The target is a bacterial citrate lyase holo-[acyl-carrier protein] synthase, and the binder is a 120-residue nanobody. The site spans helices near both ends of the target chain, along with nearby loops and strands.

Target sequence: MNGINVTITDMMNCRDRRVSIQNELISKYDKPVLSFCMNIPGPVKTNELIRKAFDSGKAELLKALSAHNITILHTEEFHEPSGDELIMALDAPAEDIKTLATEIEESHPLGRLFDMDVIGTDGMKLSRGTYRKCIICGCQAQECARSRKHSVEELQAKIEELLNQFSI

Starting nanobody: EVQLVESGGGVVQPGGSLRLSCAASGFTLEYSMSSWVRQAPGKGPEWVSSILDDGSNTLYADSVKGRFTISRDNSKNTLYLQMNSLRPEDTALYYCAKEDAWLRSGEIYSSQGTLVTVSS

The two are predicted to dock like this:
Amino acid sequence: MNGINVTITDMMNCRDRRVSIQNELISKYDKPVLSFCMNIPGPVKTNELIRKAFDSGKAELLKALSAHNITILHTEEFHEPSGDELIMALDAPAEDIKTLATEIEESHPLGRLFDMDVIGTDGMKLSRGTYRKCIICGCQAQECARSRKHSVEELQAKIEELLNQFSI
Amino acid sequence: EVQLVESGGGVVQPGGSLRLSCAASGFTLEYSMSSWVRQAPGKGPEWVSSILDDGSNTLYADSVKGRFTISRDNSKNTLYLQMNSLRPEDTALYYCAKEDAWLRSGEIYSSQGTLVTVSS
């Protein structure tokens, strides 16, 4: 996987910034926050192909928000070695936003790589109504993990395959 | 549920050795990076070392390279840090951390930490 290696402390700092922004936006707007990150295993969290996947997920998200007439109150976007991130305060019920995000995660060819969290005005993340699918076999991720069918190397190889196919 | 429990800290003289252990439970996915992190009194967290699940790729901070060795025993689901040639500046709270990149980016599980004191 090509890119800059990050450390766990880089990821801790990234998480702290994300939480700080989420709290500031909830305090300012009293509306739900959507936080979009990429699920990339290993020390490389972004590269040219991963960024293209992120941009595709962002485009689908913006399209869905526009189609549902959801007003974007604030946007923050970061592109650093720790990964690609989008954080938005949105003028809609948190459950409606989570439904849209889950539909994108389920339907997009790279959707399993998307992590689109919705934080309610109480500061709590909303849970999914459906189980996540395994990126390798397509069955329930929980059952696939329980059977220990896939290594880190298998996951990275599958992700690279999907990213290359998507960019063609 | 992922849980990480560390052990092996203590007081040691300069030049001495300690071996830290971190037992993991609730691991259902084998695609995360496991790390040791330390925090000296009055300072922020400092990354020490990392290992991938297969054990073939190890990374070290420059300050510990050549003195510390990270390893893992997958049959015991346990992460180790062998610390040799210890110096007073190695005094810190040491903890292990794991990133769960399968379910969501940036989810981090960490142990509470074990104190290592290097002093005469």

Each chain is numbered sequentially, with no antibody numbering scheme. All structures and binding effects here are computed rather than measured.

At the start, binder I108 rests against the target helix bearing I8, M11 and M12, and binder E99 forms a salt bridge with target K45. Binder S105 makes hydrogen bonds around target M38 and N39.

The first mutant is W102S, which removes a large binder ring lying against target C134, I135, A141 and L155. The variant shows about the same predicted binding, so the starting design stays. Serine finds no lasting partner, while binder T28 picks up target R148, which may offset the loss.

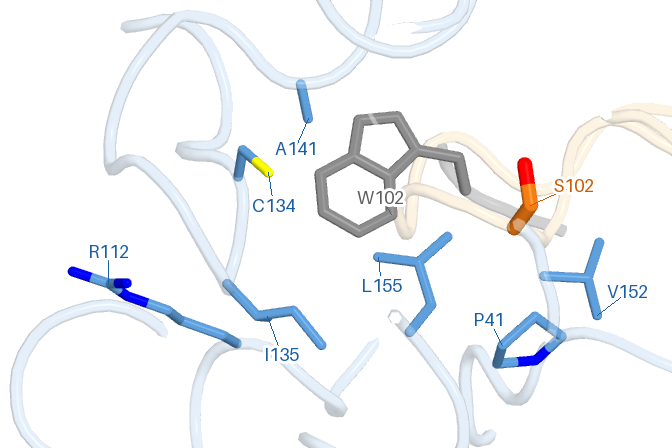
W102S, with the old side chain in gray, the new one in orange, and target residues including C134, I135, A141 and L155 in blue. These views use one predicted model apiece and draw its polar contacts as dashes; the discussion ignores those that don't recur across predictions.

G106Y puts an aromatic ring on a binder glycine that only grazes target R15 and R18. In the model, this makes the binder less sticky, and glycine stays. The mutant cannot be placed reliably, so the reason is a guess: the loop may need glycine's small size or flexibility.

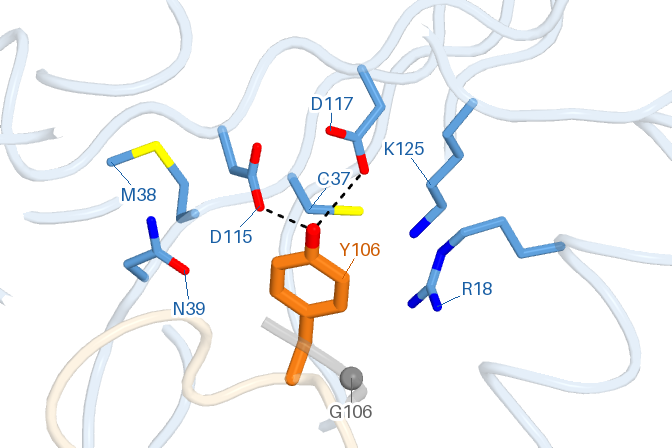
G106Y, with target residues including R18, C37, M38 and N39.

L29S swaps a binder leucine that just brushes target A145 for a small polar residue. Predicted binding is better than that of the starting design, and the change is kept. Serine hardly touches A145 either, but binder D54 gains packing and a hydrogen bond to the backbone of target V152, and binder W102 trades target C134 for P41. The benefit is probably indirect, through how the loops settle.

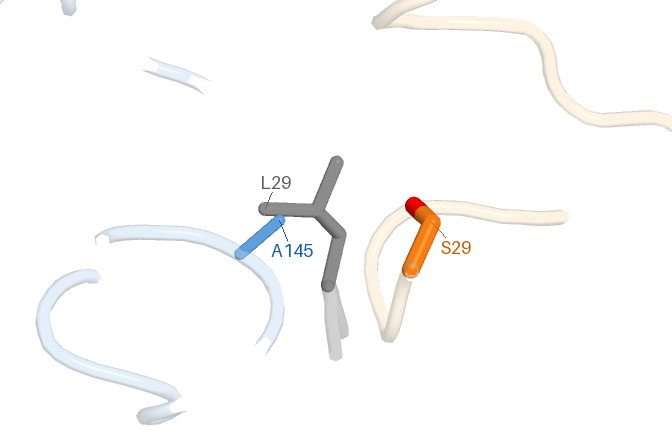
L29S beside target A145.

E99W replaces the binder glutamate that pairs with target K45 and, in the best design so far, leans on I8 and M11. According to the model, it sharply decreases binding and is dropped. No dependable pose emerges. Tryptophan cannot form the salt bridge, and its bulk may add to the cost.

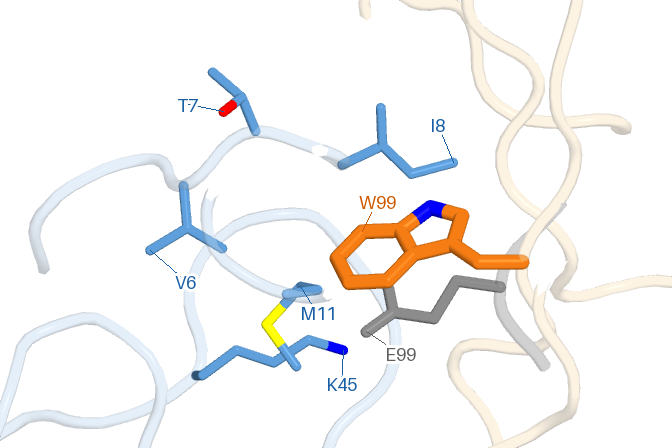
E99W, with target residues including I8, M11 and K45.

R104D reverses the charge of a binder arginine that now only skims target N39 and D115. The variant shows essentially unchanged predicted binding and is not adopted. Aspartate holds no steady contact, though binder S105 gains contacts with those same two residues. In this pose, the arginine seems to have little to lose.

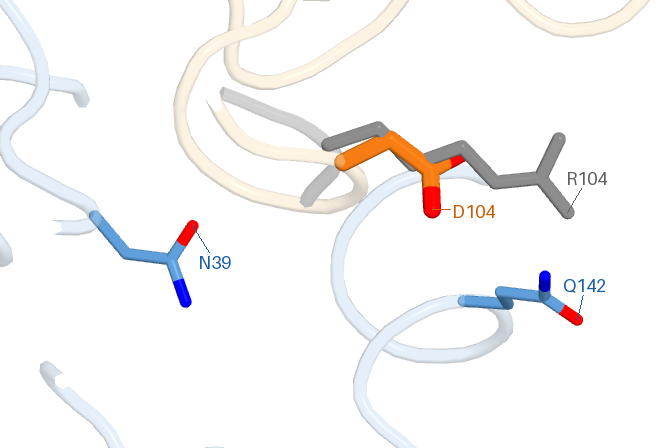
R104D, with target N39 and Q142.

E99S tries a small, neutral side chain in place of the binder glutamate that meets target I8, M11 and K45. The modelled binder becomes far less sticky, so glutamate stays. There is no trustworthy pose to inspect, but bulk alone evidently cannot explain this position's sensitivity.

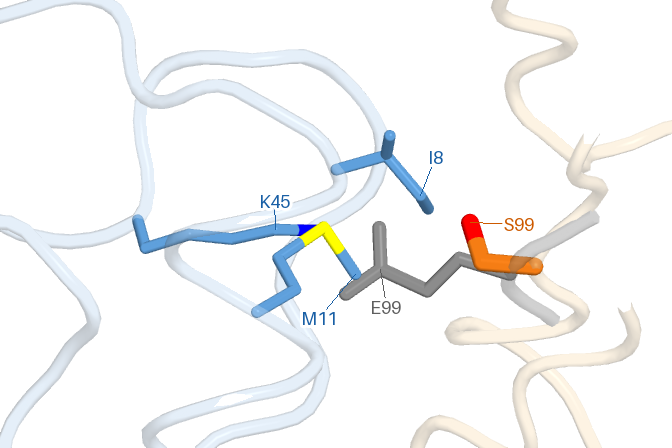
E99S, with target I8, M11 and K45.

S35Y enlarges a binder serine that sits against target I8. Predicted binding is far worse than that of the best design so far, and the change is discarded. The model finds no convincing placement, perhaps because a tyrosine ring cannot fit so close to the target helix.

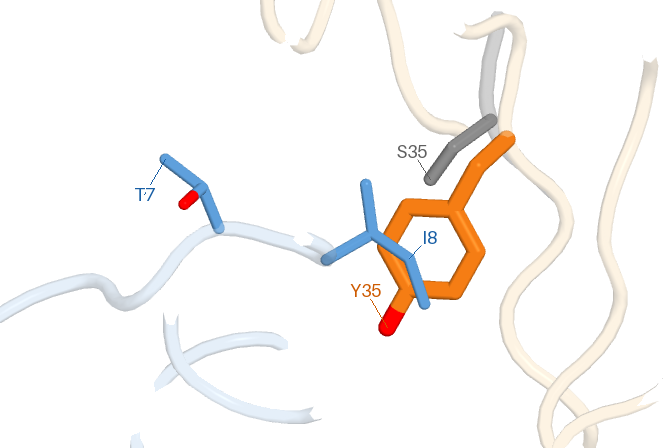
S35Y, with target T7 and I8.

E99K puts a positive charge where the binder glutamate touches target I8 and M11 and pairs with K45. According to the model, it greatly decreases binding and is set aside. The pose is uncertain, though two lysines would be expected to repel. Large, small and positive replacements all fare badly, which points to the lost negative charge as the common cause.

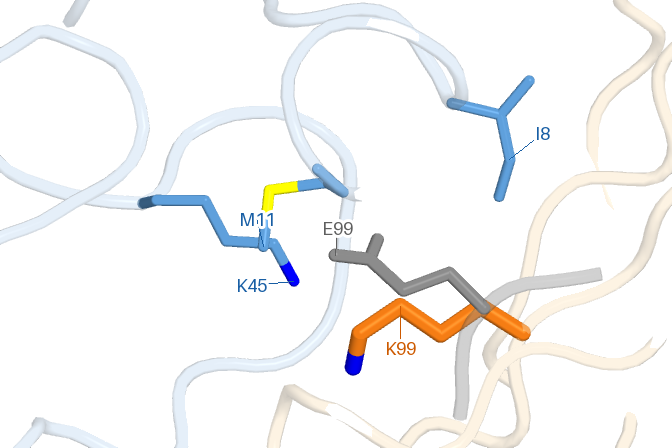
E99K, with target I8, M11 and K45.

L103G strips away a binder side chain that lies against target A141 and Q142. The variant shows improved predicted binding, and the change joins L29S. Glycine only brushes target N39, but the nanobody shifts. Binder T28, S32 and L52 now meet target R148, P41 and P43 respectively, while binder Y31 leaves target A145 and H150. A smaller, more flexible residue may let the whole binding face sit better.

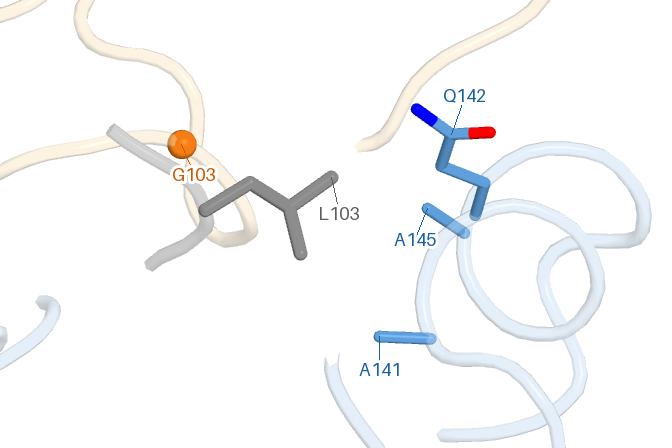
L103G, with target A141, Q142 and A145.

W102V shrinks the binder tryptophan, which now nestles among target C134, C144, A145, H150 and L155. The binder is predicted to be less sticky, so tryptophan stays. Valine scarcely reaches target N39, and the three contacts gained with L103G disappear. Since serine was tolerated earlier, the ring's value probably depends on the surrounding loop and pose.

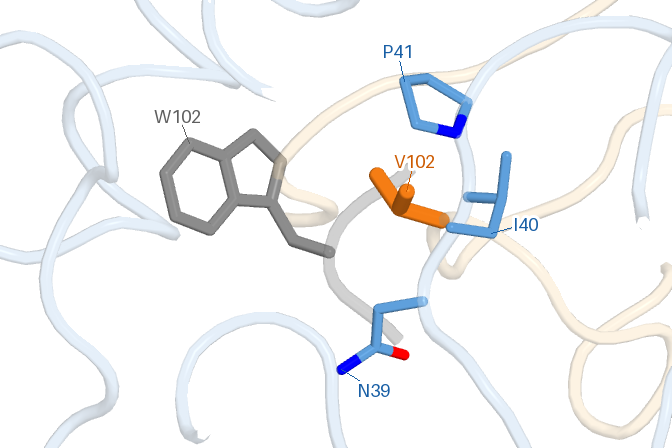
W102V, with the old binder laid onto the new pose beside target N39, I40 and P41.

R104V replaces the binder arginine, now resting on target D115 near the like charge of K125. Computed binding is worse than that of the best design so far, and arginine is retained. Valine touches K125, and the pose shifts, losing those same three contacts. Unlike when aspartate was tried, the arginine has a real contact to give up, which may outweigh any relief from repulsion.

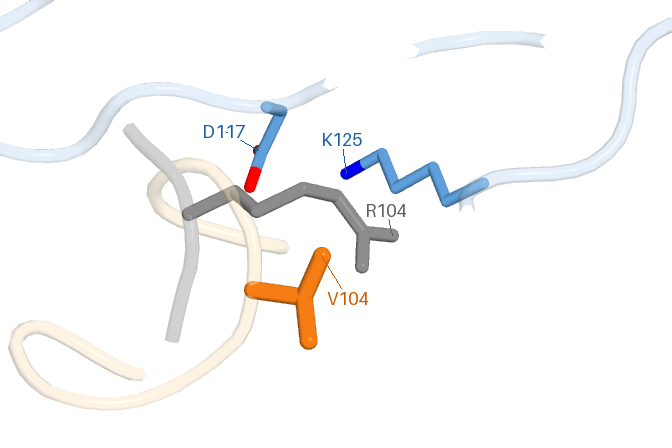
R104V, with the old binder laid onto the new pose beside target D117 and K125.

S29L restores the original leucine where the binder serine lightly touches target R148. According to the model, this decreases binding, so serine stays. Leucine makes equally little contact, while binder W102 loses target C144. Serine is thus favored both with and without L103G, again apparently for an indirect reason.

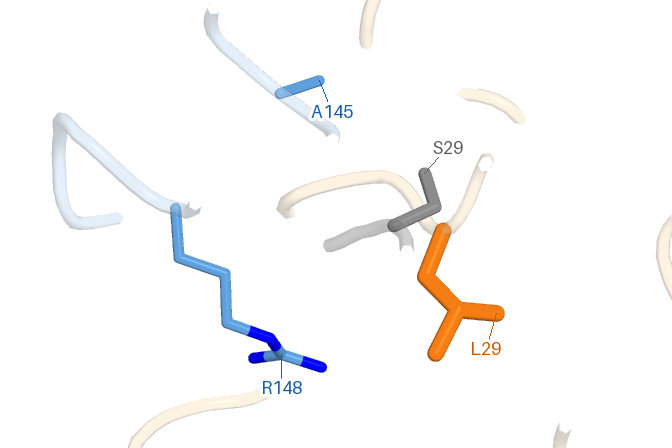
S29L, with target A145 and R148.

S105Y alters a binder serine that hydrogen-bonds to the backbone of target M38 and, through its own backbone, to N39. The variant shows reduced predicted binding and is left behind. Tyrosine lies against target C14, R18 and C37, but the hydrogen bonds are gone. The added packing seems a poor trade for a close polar fit.

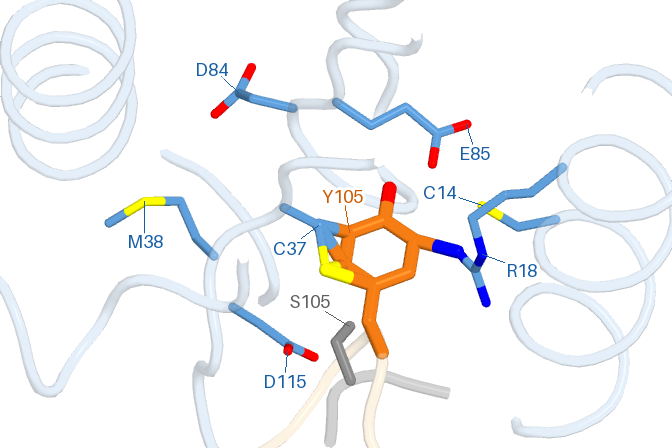
S105Y, with target residues including C14, R18, C37 and M38.

L52M exchanges the binder leucine on target P43 for a longer, unbranched side chain. The modelled binder is less sticky, and leucine stays. Methionine meets target G42 and V152 in a shifted pose, and binder T28, S32 and W102 lose target R148, P41 and C134 respectively. Leucine's branched shape may suit the proline ring better.

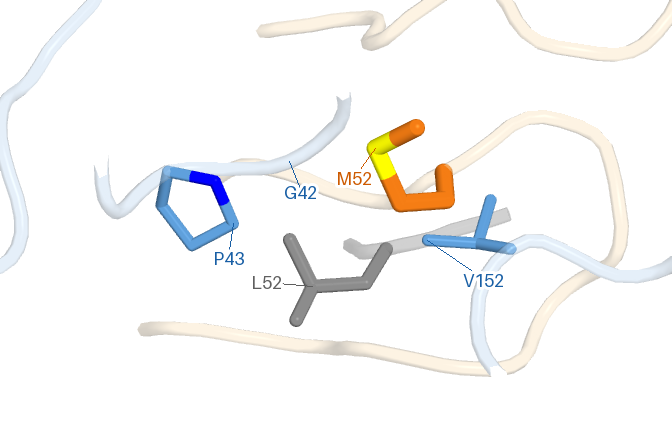
L52M, with target G42, P43 and V152.

K98M removes the charge from a binder lysine that makes only glancing contact with target I8. Predicted binding is better than that of the best design so far, and the change is carried forward. Methionine touches I8 just as lightly, so the contacts do not explain the gain. A neutral side chain might be easier to accommodate near this hydrophobic patch.

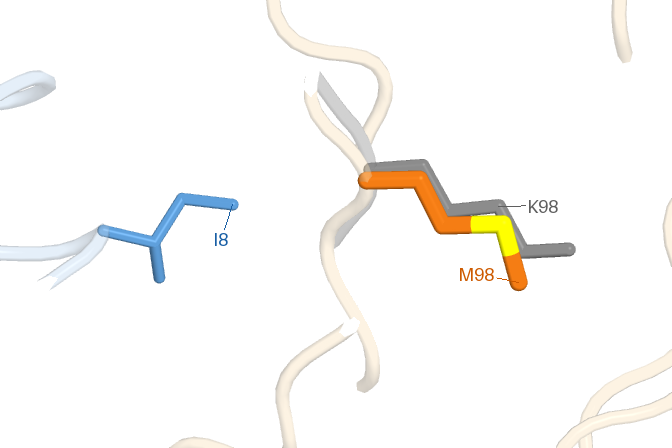
K98M beside target I8.

S32H enlarges a binder serine that sits against target P41 and hydrogen-bonds to the backbone of G42. According to the model, it sharply decreases binding, so serine stays. Histidine merely grazes target V152. Despite some new packing elsewhere, binder E99 loses its hydrogen bond to target G42, and binder N77 loses one to target R148. The ring is probably too large for this close approach to the target loop.

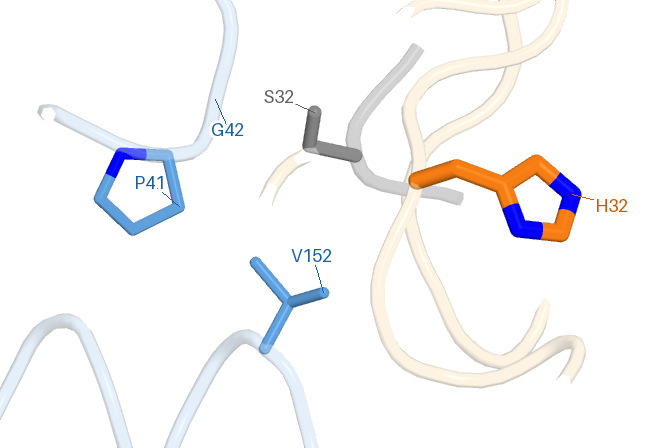
S32H, with target P41, G42 and V152.

The best design overall is L29S/K98M/L103G. It is predicted to bind far better than the starting nanobody, with moderate confidence in the modelled interface.

Final sequence: EVQLVESGGGVVQPGGSLRLSCAASGFTSEYSMSSWVRQAPGKGPEWVSSILDDGSNTLYADSVKGRFTISRDNSKNTLYLQMNSLRPEDTALYYCAMEDAWGRSGEIYSSQGTLVTVSS

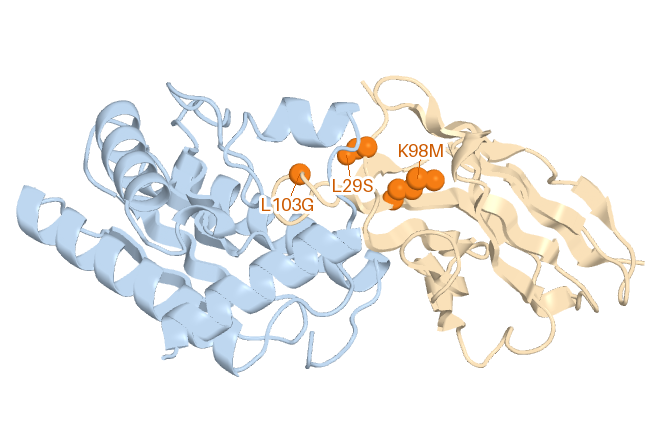
The final complex, with the target in pale blue, the binder in pale orange and the side chains that differ from the start as orange spheres.

For this target, the predictions favor a glutamate at binder position 99, paired with target K45. They favor small residues where the binder appears to approach closely: S32 at the target's P41 and G42 loop, S35 against target I8, S105 hydrogen-bonding around target N39, and glycine at 106.

Hydrophobic packing surrounds these contacts, with binder L52 on target P43 and binder W102 among target C134, A145, H150 and L155. Binder I108 covers target I8, M11 and M12, though no mutant tests it. Binder R104 ends up in a salt bridge with target D117, and, like W102, it seems to matter once L103G is present.

At the margins, the predictions prefer serine at binder position 29, methionine at 98 and glycine at 103, although none makes much direct contact. They argue most strongly against giving up the glutamate at 99 or putting rings at 32 and 35, and they also disfavor tyrosine at 105 and 106.